# Refining a minibinder against a GreA/GreB domain protein

The target is a Rhodobacterales protein containing the C-terminal domain of the GreA/GreB transcription elongation factors. Its binding site combines hydrophobic helical surfaces with neighboring strands and loops.

Target sequence: MTIVNLAQPPTGGDFRSIFARTAAETGFLLTANDRSGVERMLRHRGTKHAPNPALLNGLLRHKLRISQPAPEPVPPTLVVAGCHVTYMISGEGARSGTLVMSSVPVPGRLLVATLLGATLLGMRKMQKVPLLRDTGEIDTLVVLDVAPPPEFDAA

The starting binder is helical and 92 residues long: SRVRELYRLFQELFRIIRRLKKRASRLNGDDPEGRSVRRAIDRLERILEKKYRKLVDGRISDDAVEEAFDNFELHAIVYFVMFLEHTLDRDQ

Co-folded model of the target and the binder:
């Protein structure tokens, strides 16, 4: 291995700017409602049936730690519980589902109590983030579209 | 220079990954979650080694240094290193 000889030491501040840029690019916004939902899920051990419950708990706690409050009114491009999200995982086609603050599986729903759902919560349209799989693989996740739940079925 | 900052970032990330590997080696080997954590750390290490090799081999021009800082995989490494360090921290 050949090491490039650097003529001068780096100036301060730029190392920290890399971490700050990373936080901005992977930054999440949580509504007060969603923050409370995640806190309740953790408190009531709603993650216990996940394939990797400690890892999922860690991800949810990390998201609470690094997330900023969502602005009001909530942007229509923000992934919140209850929304219909269309997303893509690297190497796969686009998929969609309604994101729910729950650990109970229902067809067509994406559970926040999964590594995928926990990652999606608080993402924005066109945001790319790393996705940790239950196998330990790391994929790229991108949100392609966000839609609110349909209105009550008045028809 | 930004090249030197990139080298410092790689050095720091390798240091953290070595620490994560040491902590992860203390997990129960029969635990599927422990295996998943170790696999994630190994994956991060391989990604970092690949990018470091490109830098050392002189394959990164000045313009490519800016692209390296904006590179999704490098940002993914920083994100997961912070996340995994907090997950494995037993001194909170």
């Amino acid at each position: 291995m050949t090491i490039v000889n650097l003529a001068q030491p780096p100036t301060g501040g730029d190392f920290r700017s890399i971490f700050a840029r990373t936080a901005a690019e992977t930054g999440f916004l949580l509504t007060a409602n969603d923050r409370s939902g995640v806190e309740r899920m953790l408190r009531h051990r709603g993650t216990k049936h996940a394939p990797n419950p400690a890892l999922l708990n860690g991800l949810l706690r990390h998201k609470l730690r690094i997330s900023q409050p969502a602005p009001e009114p909530v942007p229509p491009t923000l992934v919140v519980a209850g929304c219909h999200v269309t997303y893509m995982i690297s190497g796969e086609g686009a998929r969609s589902g309604t994101l729910v603050m729950s650990s109970v599986p229902v067809p067509g729903r994406l559970l926040v109590a999964t590594l995928l759902g926990a990652t999606l919560l608080g993402m924005r349209k066109m945001q790319k983030v790393p996705l940790l799989r239950d196998t330990g693989e790391i994929d790229t996740l991108v949100v392609l579209d966000v839609a609110p739940p349909p209105e009550f079925d008045a028809a | 220079s930004r090249v030197r900052e990139l080298y410092r970032l790689f050095q720091e990330l390798f240091r953290i990954i070595r620490r994560l590997k040491k902590r992860a080696s203390r997990l129960n080997g029969d635990d599927p979650e422990g295996r998943s954590v170790r696999r994630a750390i190994d994956r991060l290490e391989r990604i970092l080694e690949k990018k470091y090799r490109k830098l050392v081999d002189g394959r990164i021009s000045d313009d490519a240094v800016e692209e390296a800082f904006d590179n999704f995989e490098l940002h993914a490494i920083v994100y997961f290193v912070m996340f995994l360090e907090h997950t494995l921290d037993r001194d909170q």

All structures and outcomes described here come from computational prediction and assessment of the interface, not from measurement. Mutations are always in the binder, and each mutant is compared with its parent, the best design so far.

## Helices 2 and 4 around the target's Leu55

The first mutant combines V37L and L55N and is predicted to be neutral, so the parent stays. Binder Val37 rests against the target's Leu55, which the longer leucine only grazes. The binder's own position 55 makes no lasting contact as either residue.

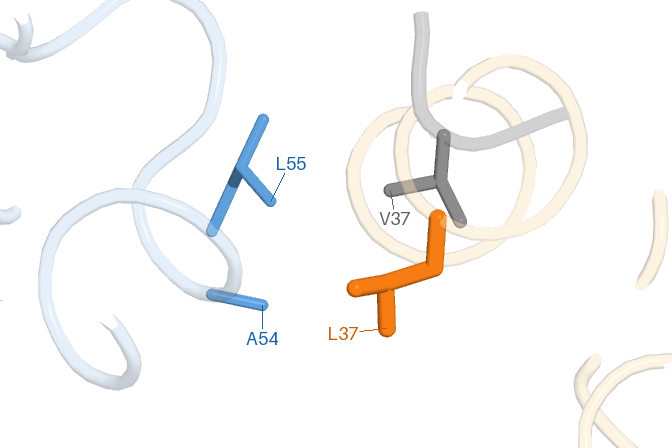
V37L beside target Ala54 and Leu55, with the old side chain in gray, the new one in orange and target residues in blue. Here and below, any dashes link polar atoms that lie close in one sampled model; only those that persist from model to model count as bonds in the text.

With E33K and F83V, the modelled interface improves, and both are kept. Binder Lys33 gives up glutamate's hydrogen bonds to the backbone of target Ala54 and Leu55, and bonds to target Asn52 through its own backbone. Binder Val83 retains only target Leu59 and His62 among phenylalanine's partners. The binder shifts, bringing its His86 against target Gly58 and His62. A smaller residue at 83 may let the helix settle, although either mutation could be responsible.

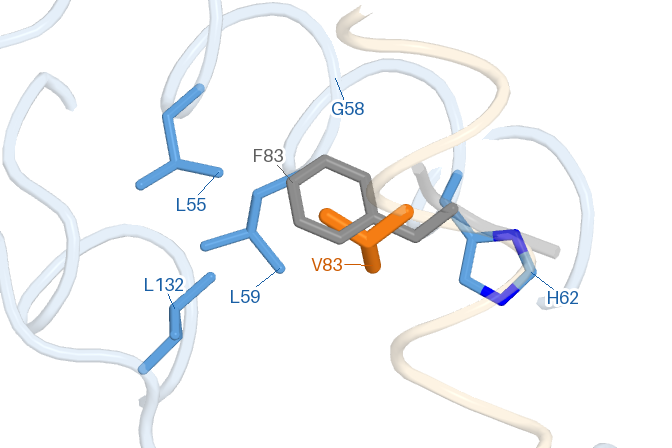
F83V with target Leu55, Gly58, Leu59, His62 and Leu132.

## Helix 4 against the target's strands

A76L is predicted to be deleterious and is discarded. Leucine touches target Pro130 as alanine does, but the binder moves, breaking the salt bridge from its Asp70 to target Arg21 and the hydrogen bond from its His75 to target Thr22. There seems to be room here only for a small side chain.

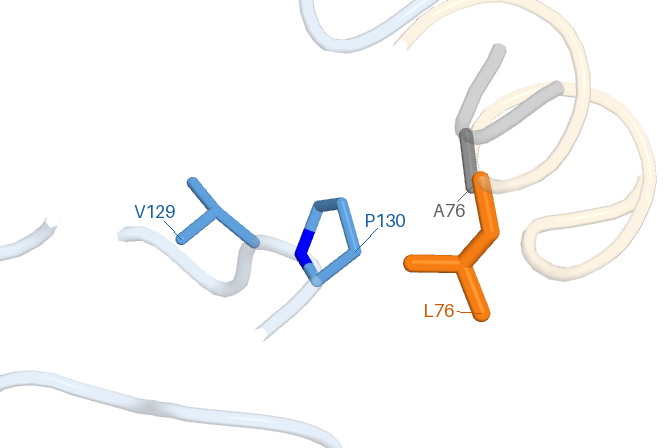
A76L beside target Val129 and Pro130.

Predicted affinity decreases with R43M and F72L, so neither is retained. Methionine at binder position 43 still touches target Glu137 but cannot form arginine's salt bridge. Binder Phe72 lies across target Lys128, Val129, Pro130 and Thr140, a surface that leucine hardly reaches. Losing either the charge pair or the broad ring could explain the result.

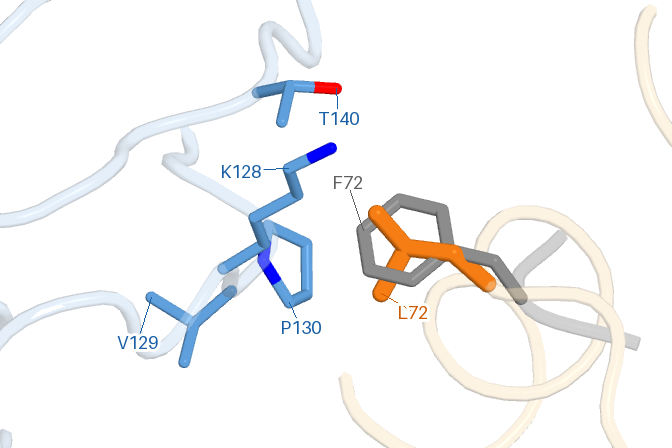
F72L with target Lys128, Val129, Pro130 and Thr140.

When L9N is paired with F80H, the modelled interface deteriorates and the parent stands. Binder Asn9 largely loses leucine's hydrophobic contact with target Phe15 and Ile18. Binder His80 gains a hydrogen bond to the backbone of target Leu132 but lets go of target Leu131 and Ile138. Both mutations put polar groups against greasy surfaces, which probably costs more than the new bond returns.

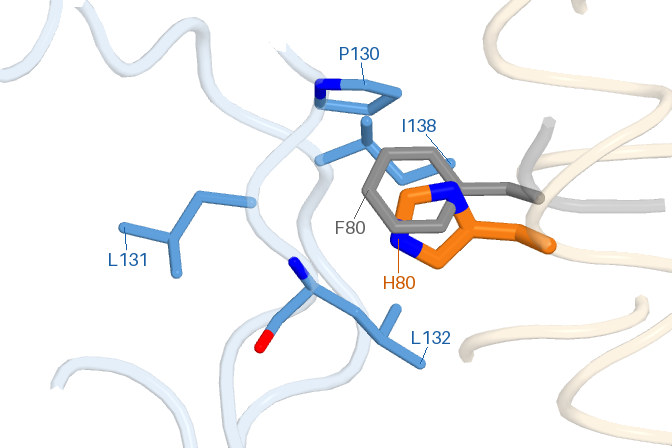
F80H with target Pro130, Leu131, Leu132 and Ile138.

## Helix 4 against the target's helices

The mutant carrying H75D and V83W is predicted to be strongly deleterious and is dropped. In the parent, His75 hydrogen-bonds to target Thr22 and Glu25, while Val83 nestles against target Leu59 and His62. The mutant cannot be placed reliably on the target, so its contacts are unknown. Aspartate might be repelled by target Glu25, and tryptophan might be too bulky.

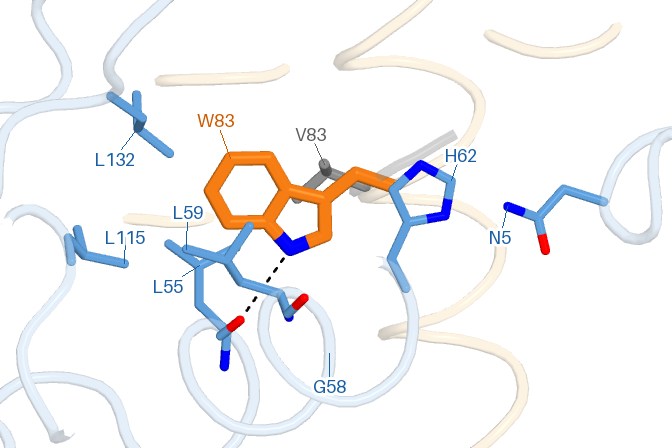
V83W with nearby target residues, including Leu55, Leu59, His62 and Leu132.

With H75Y alone, predicted affinity increases, and this mutant becomes the parent. Tyrosine trades histidine's hydrogen bonds for one to target Thr26, and its ring lies against target Phe19, Thr22 and Thr26. As the binder shifts, its Leu9 and Leu74 also reach target Phe19. The larger ring with a polar tip appears well suited to this mixture of aromatic and hydroxyl groups.

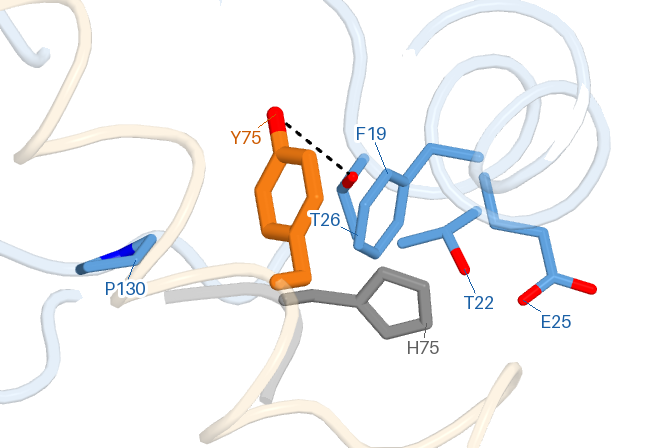
H75Y with target Phe19, Thr22, Glu25, Thr26 and Pro130.

K33R together with Y79H is predicted to be beneficial, and both carry forward. Binder Arg33 preserves the backbone hydrogen bond to target Asn52 and extends to target Pro51. Binder His79 gives up tyrosine's contacts with target Leu59 and Ile66, but stays against target Phe28, touches Pro130 and hydrogen-bonds to His62. A well-placed polar partner may compensate for the smaller ring, though the two mutations' effects cannot be separated.

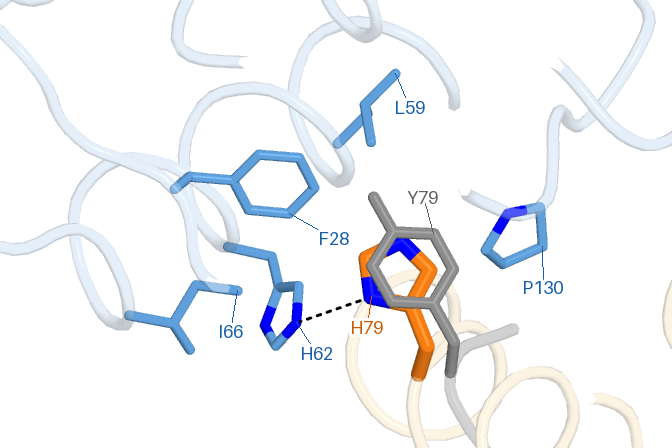
Y79H with target Phe28, Leu59, His62, Ile66 and Pro130.

## The rim and the aromatic center

Y7W and E85D leave predicted affinity essentially unchanged and are not adopted. Neither aromatic residue at binder position 7 engages the target consistently, and the shorter Asp85 loses glutamate's contact with target Met1. The binder shifts and its Thr87 hydrogen-bonds to the backbone of target Ala54, perhaps offsetting that loss.

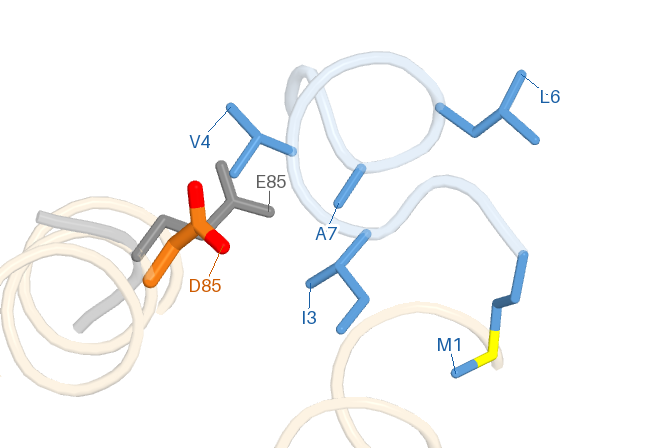
E85D near target Met1, Ile3, Val4, Leu6 and Ala7.

Combining R43K with F80W is predicted to be deleterious, so the parent remains. Binder Arg43 leans on target Ile138, whereas lysine merely brushes target Gly136 and Glu137. Binder Trp80 keeps target Leu131, Leu132 and Ile138 but loses Pro130, and binder Ala40 parts from target Gly136. The bigger ring may fit the strands less closely, although lysine could share the blame.

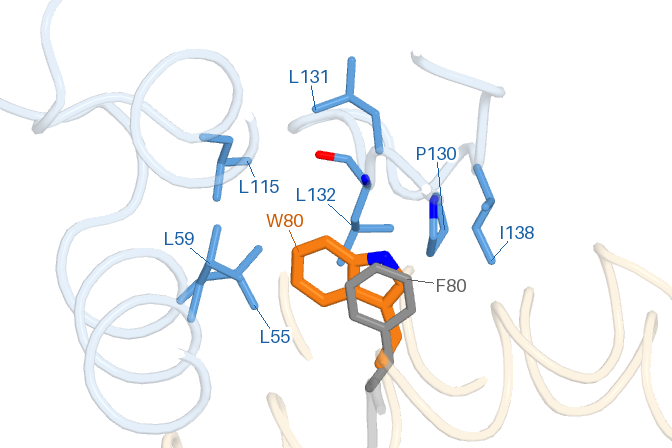
F80W with nearby target residues, including Pro130, Leu131, Leu132 and Ile138.

With E85F and H86D, the modelled interface deteriorates sharply, and both are rejected. Binder Phe85 loses the contact with target Met1 and finds no stable replacement. Binder Asp86 forms a salt bridge with target Arg65 but abandons histidine's seat on target Gly58, Arg61 and His62, and the binder moves. A new charge pair apparently need not make up for lost surface fit.

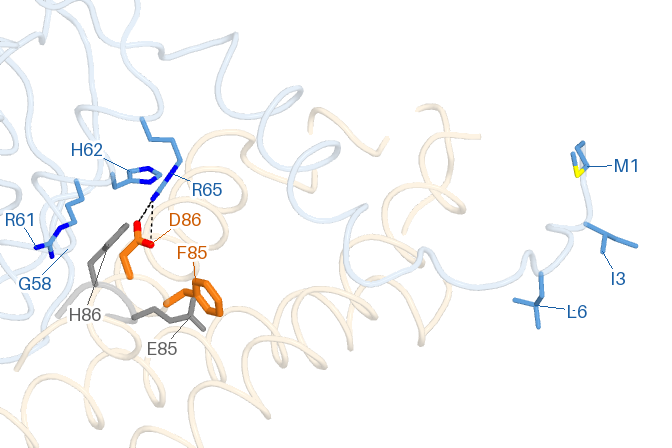
H86D and E85F with target residues including Met1, Gly58, Arg61, His62 and Arg65.

Introducing F72N and F80Y greatly decreases predicted affinity, and the parent is kept. Binder Asn72 leaves phenylalanine's patch on the strands for target Thr26. Binder Tyr80 hydrogen-bonds to target Thr119 and the backbone of target Pro130, but loses target Leu131 and Ile138. The shifted binder gains polar contacts elsewhere too, suggesting that hydrophobic coverage of the strands matters more than these bonds.

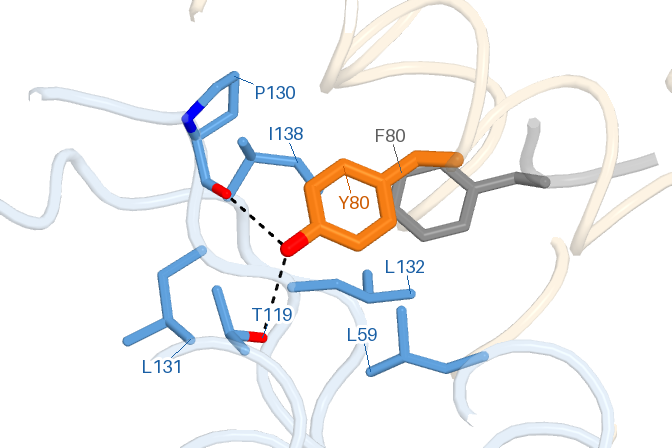
F80Y with target Leu59, Thr119, Pro130, Leu131, Leu132 and Ile138.

## The target's helical faces and the Asp134 loop

V83I with R90Q is predicted to be neutral, and neither is carried forward. Binder Ile83 touches target Leu59 and His62 just as valine does, so the extra carbon seems tolerated. Unlike the disengaged arginine, binder Gln90 hydrogen-bonds to target Asn57, Arg61 and the Ala54 backbone. The contacts do not explain why this brings no gain.

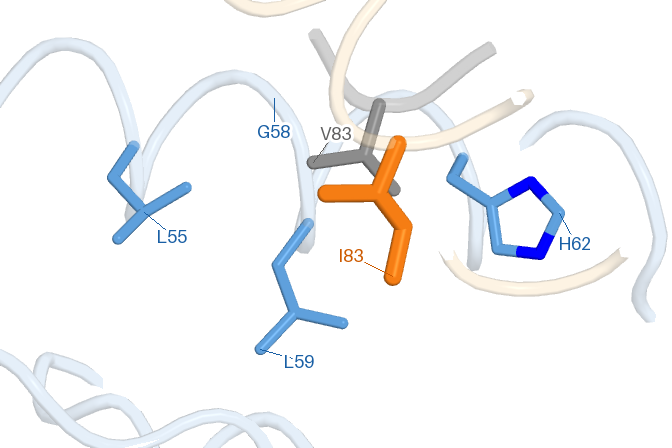
V83I with target Leu55, Gly58, Leu59 and His62.

After L9M and V65I, the modelled interface is about as good as before, so the parent stays. Methionine at binder position 9 meets target Phe15 and Phe19 as leucine does, plausibly because both are flexible and hydrophobic. Binder position 65 has no persistent target contact either way.

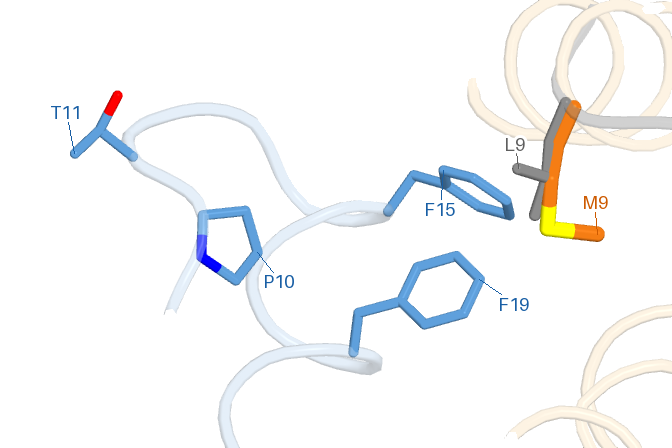
L9M with target Pro10, Thr11, Phe15 and Phe19.

With S36T and N71F, predicted affinity increases, and both are retained. Binder Thr36 keeps serine's hydrogen bond to the backbone of target Asp134 and also presses against that residue. Binder Phe71 replaces an unengaged asparagine and reaches target Ile18 and Phe19, while binder Leu74 regains target Phe19. Either mutation may help by burying more surface while preserving existing interactions.

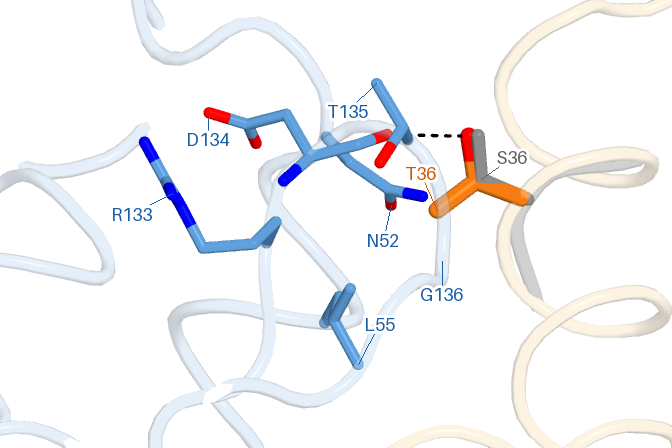
S36T with target Asn52, Leu55, Arg133, Asp134, Thr135 and Gly136.

## The whole interface

The best design carries E33R, S36T, N71F, H75Y, Y79H and F83V relative to the start. Its modelled interface is greatly improved and is predicted with confidence.

Final sequence: SRVRELYRLFQELFRIIRRLKKRASRLNGDDPRGRTVRRAIDRLERILEKKYRKLVDGRISDDAVEEAFDFFELYAIVHFVMVLEHTLDRDQ

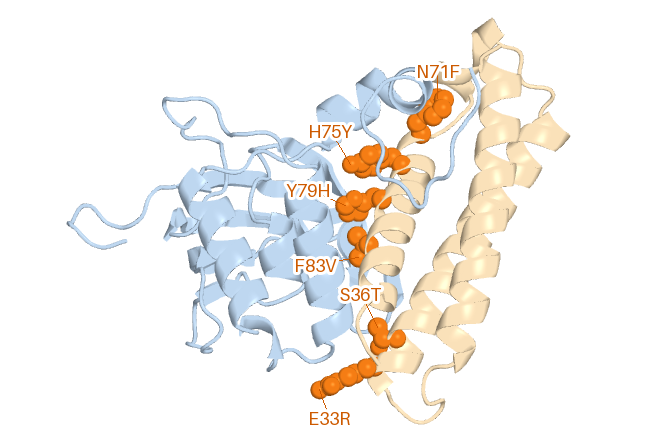
The final complex, with the target in pale blue, the binder in pale orange and side chains that differ from the start as orange spheres.

The predictions favor a binder whose helix 4 spans the target's strands and helices. Facing the strands, they favor phenylalanine at binder positions 72 and 80, with a small alanine at 76. Around target Phe19, they favor binder Tyr75, Phe71 and a hydrophobic leucine or methionine at 9. Around target His62, they favor histidines at binder positions 79 and 86 and a compact valine or isoleucine at 83. Binder Arg33 and Thr36 hold the target's loops through hydrogen bonds involving the backbone. Only the preferences at 75 and 76 rest on single mutations; the others are inferred from pairs.

The predictions argue against bulk at binder positions 76 and 83, aspartate at 75 or 86, and trading close hydrophobic contact at 9, 72 or 80 for polar interactions.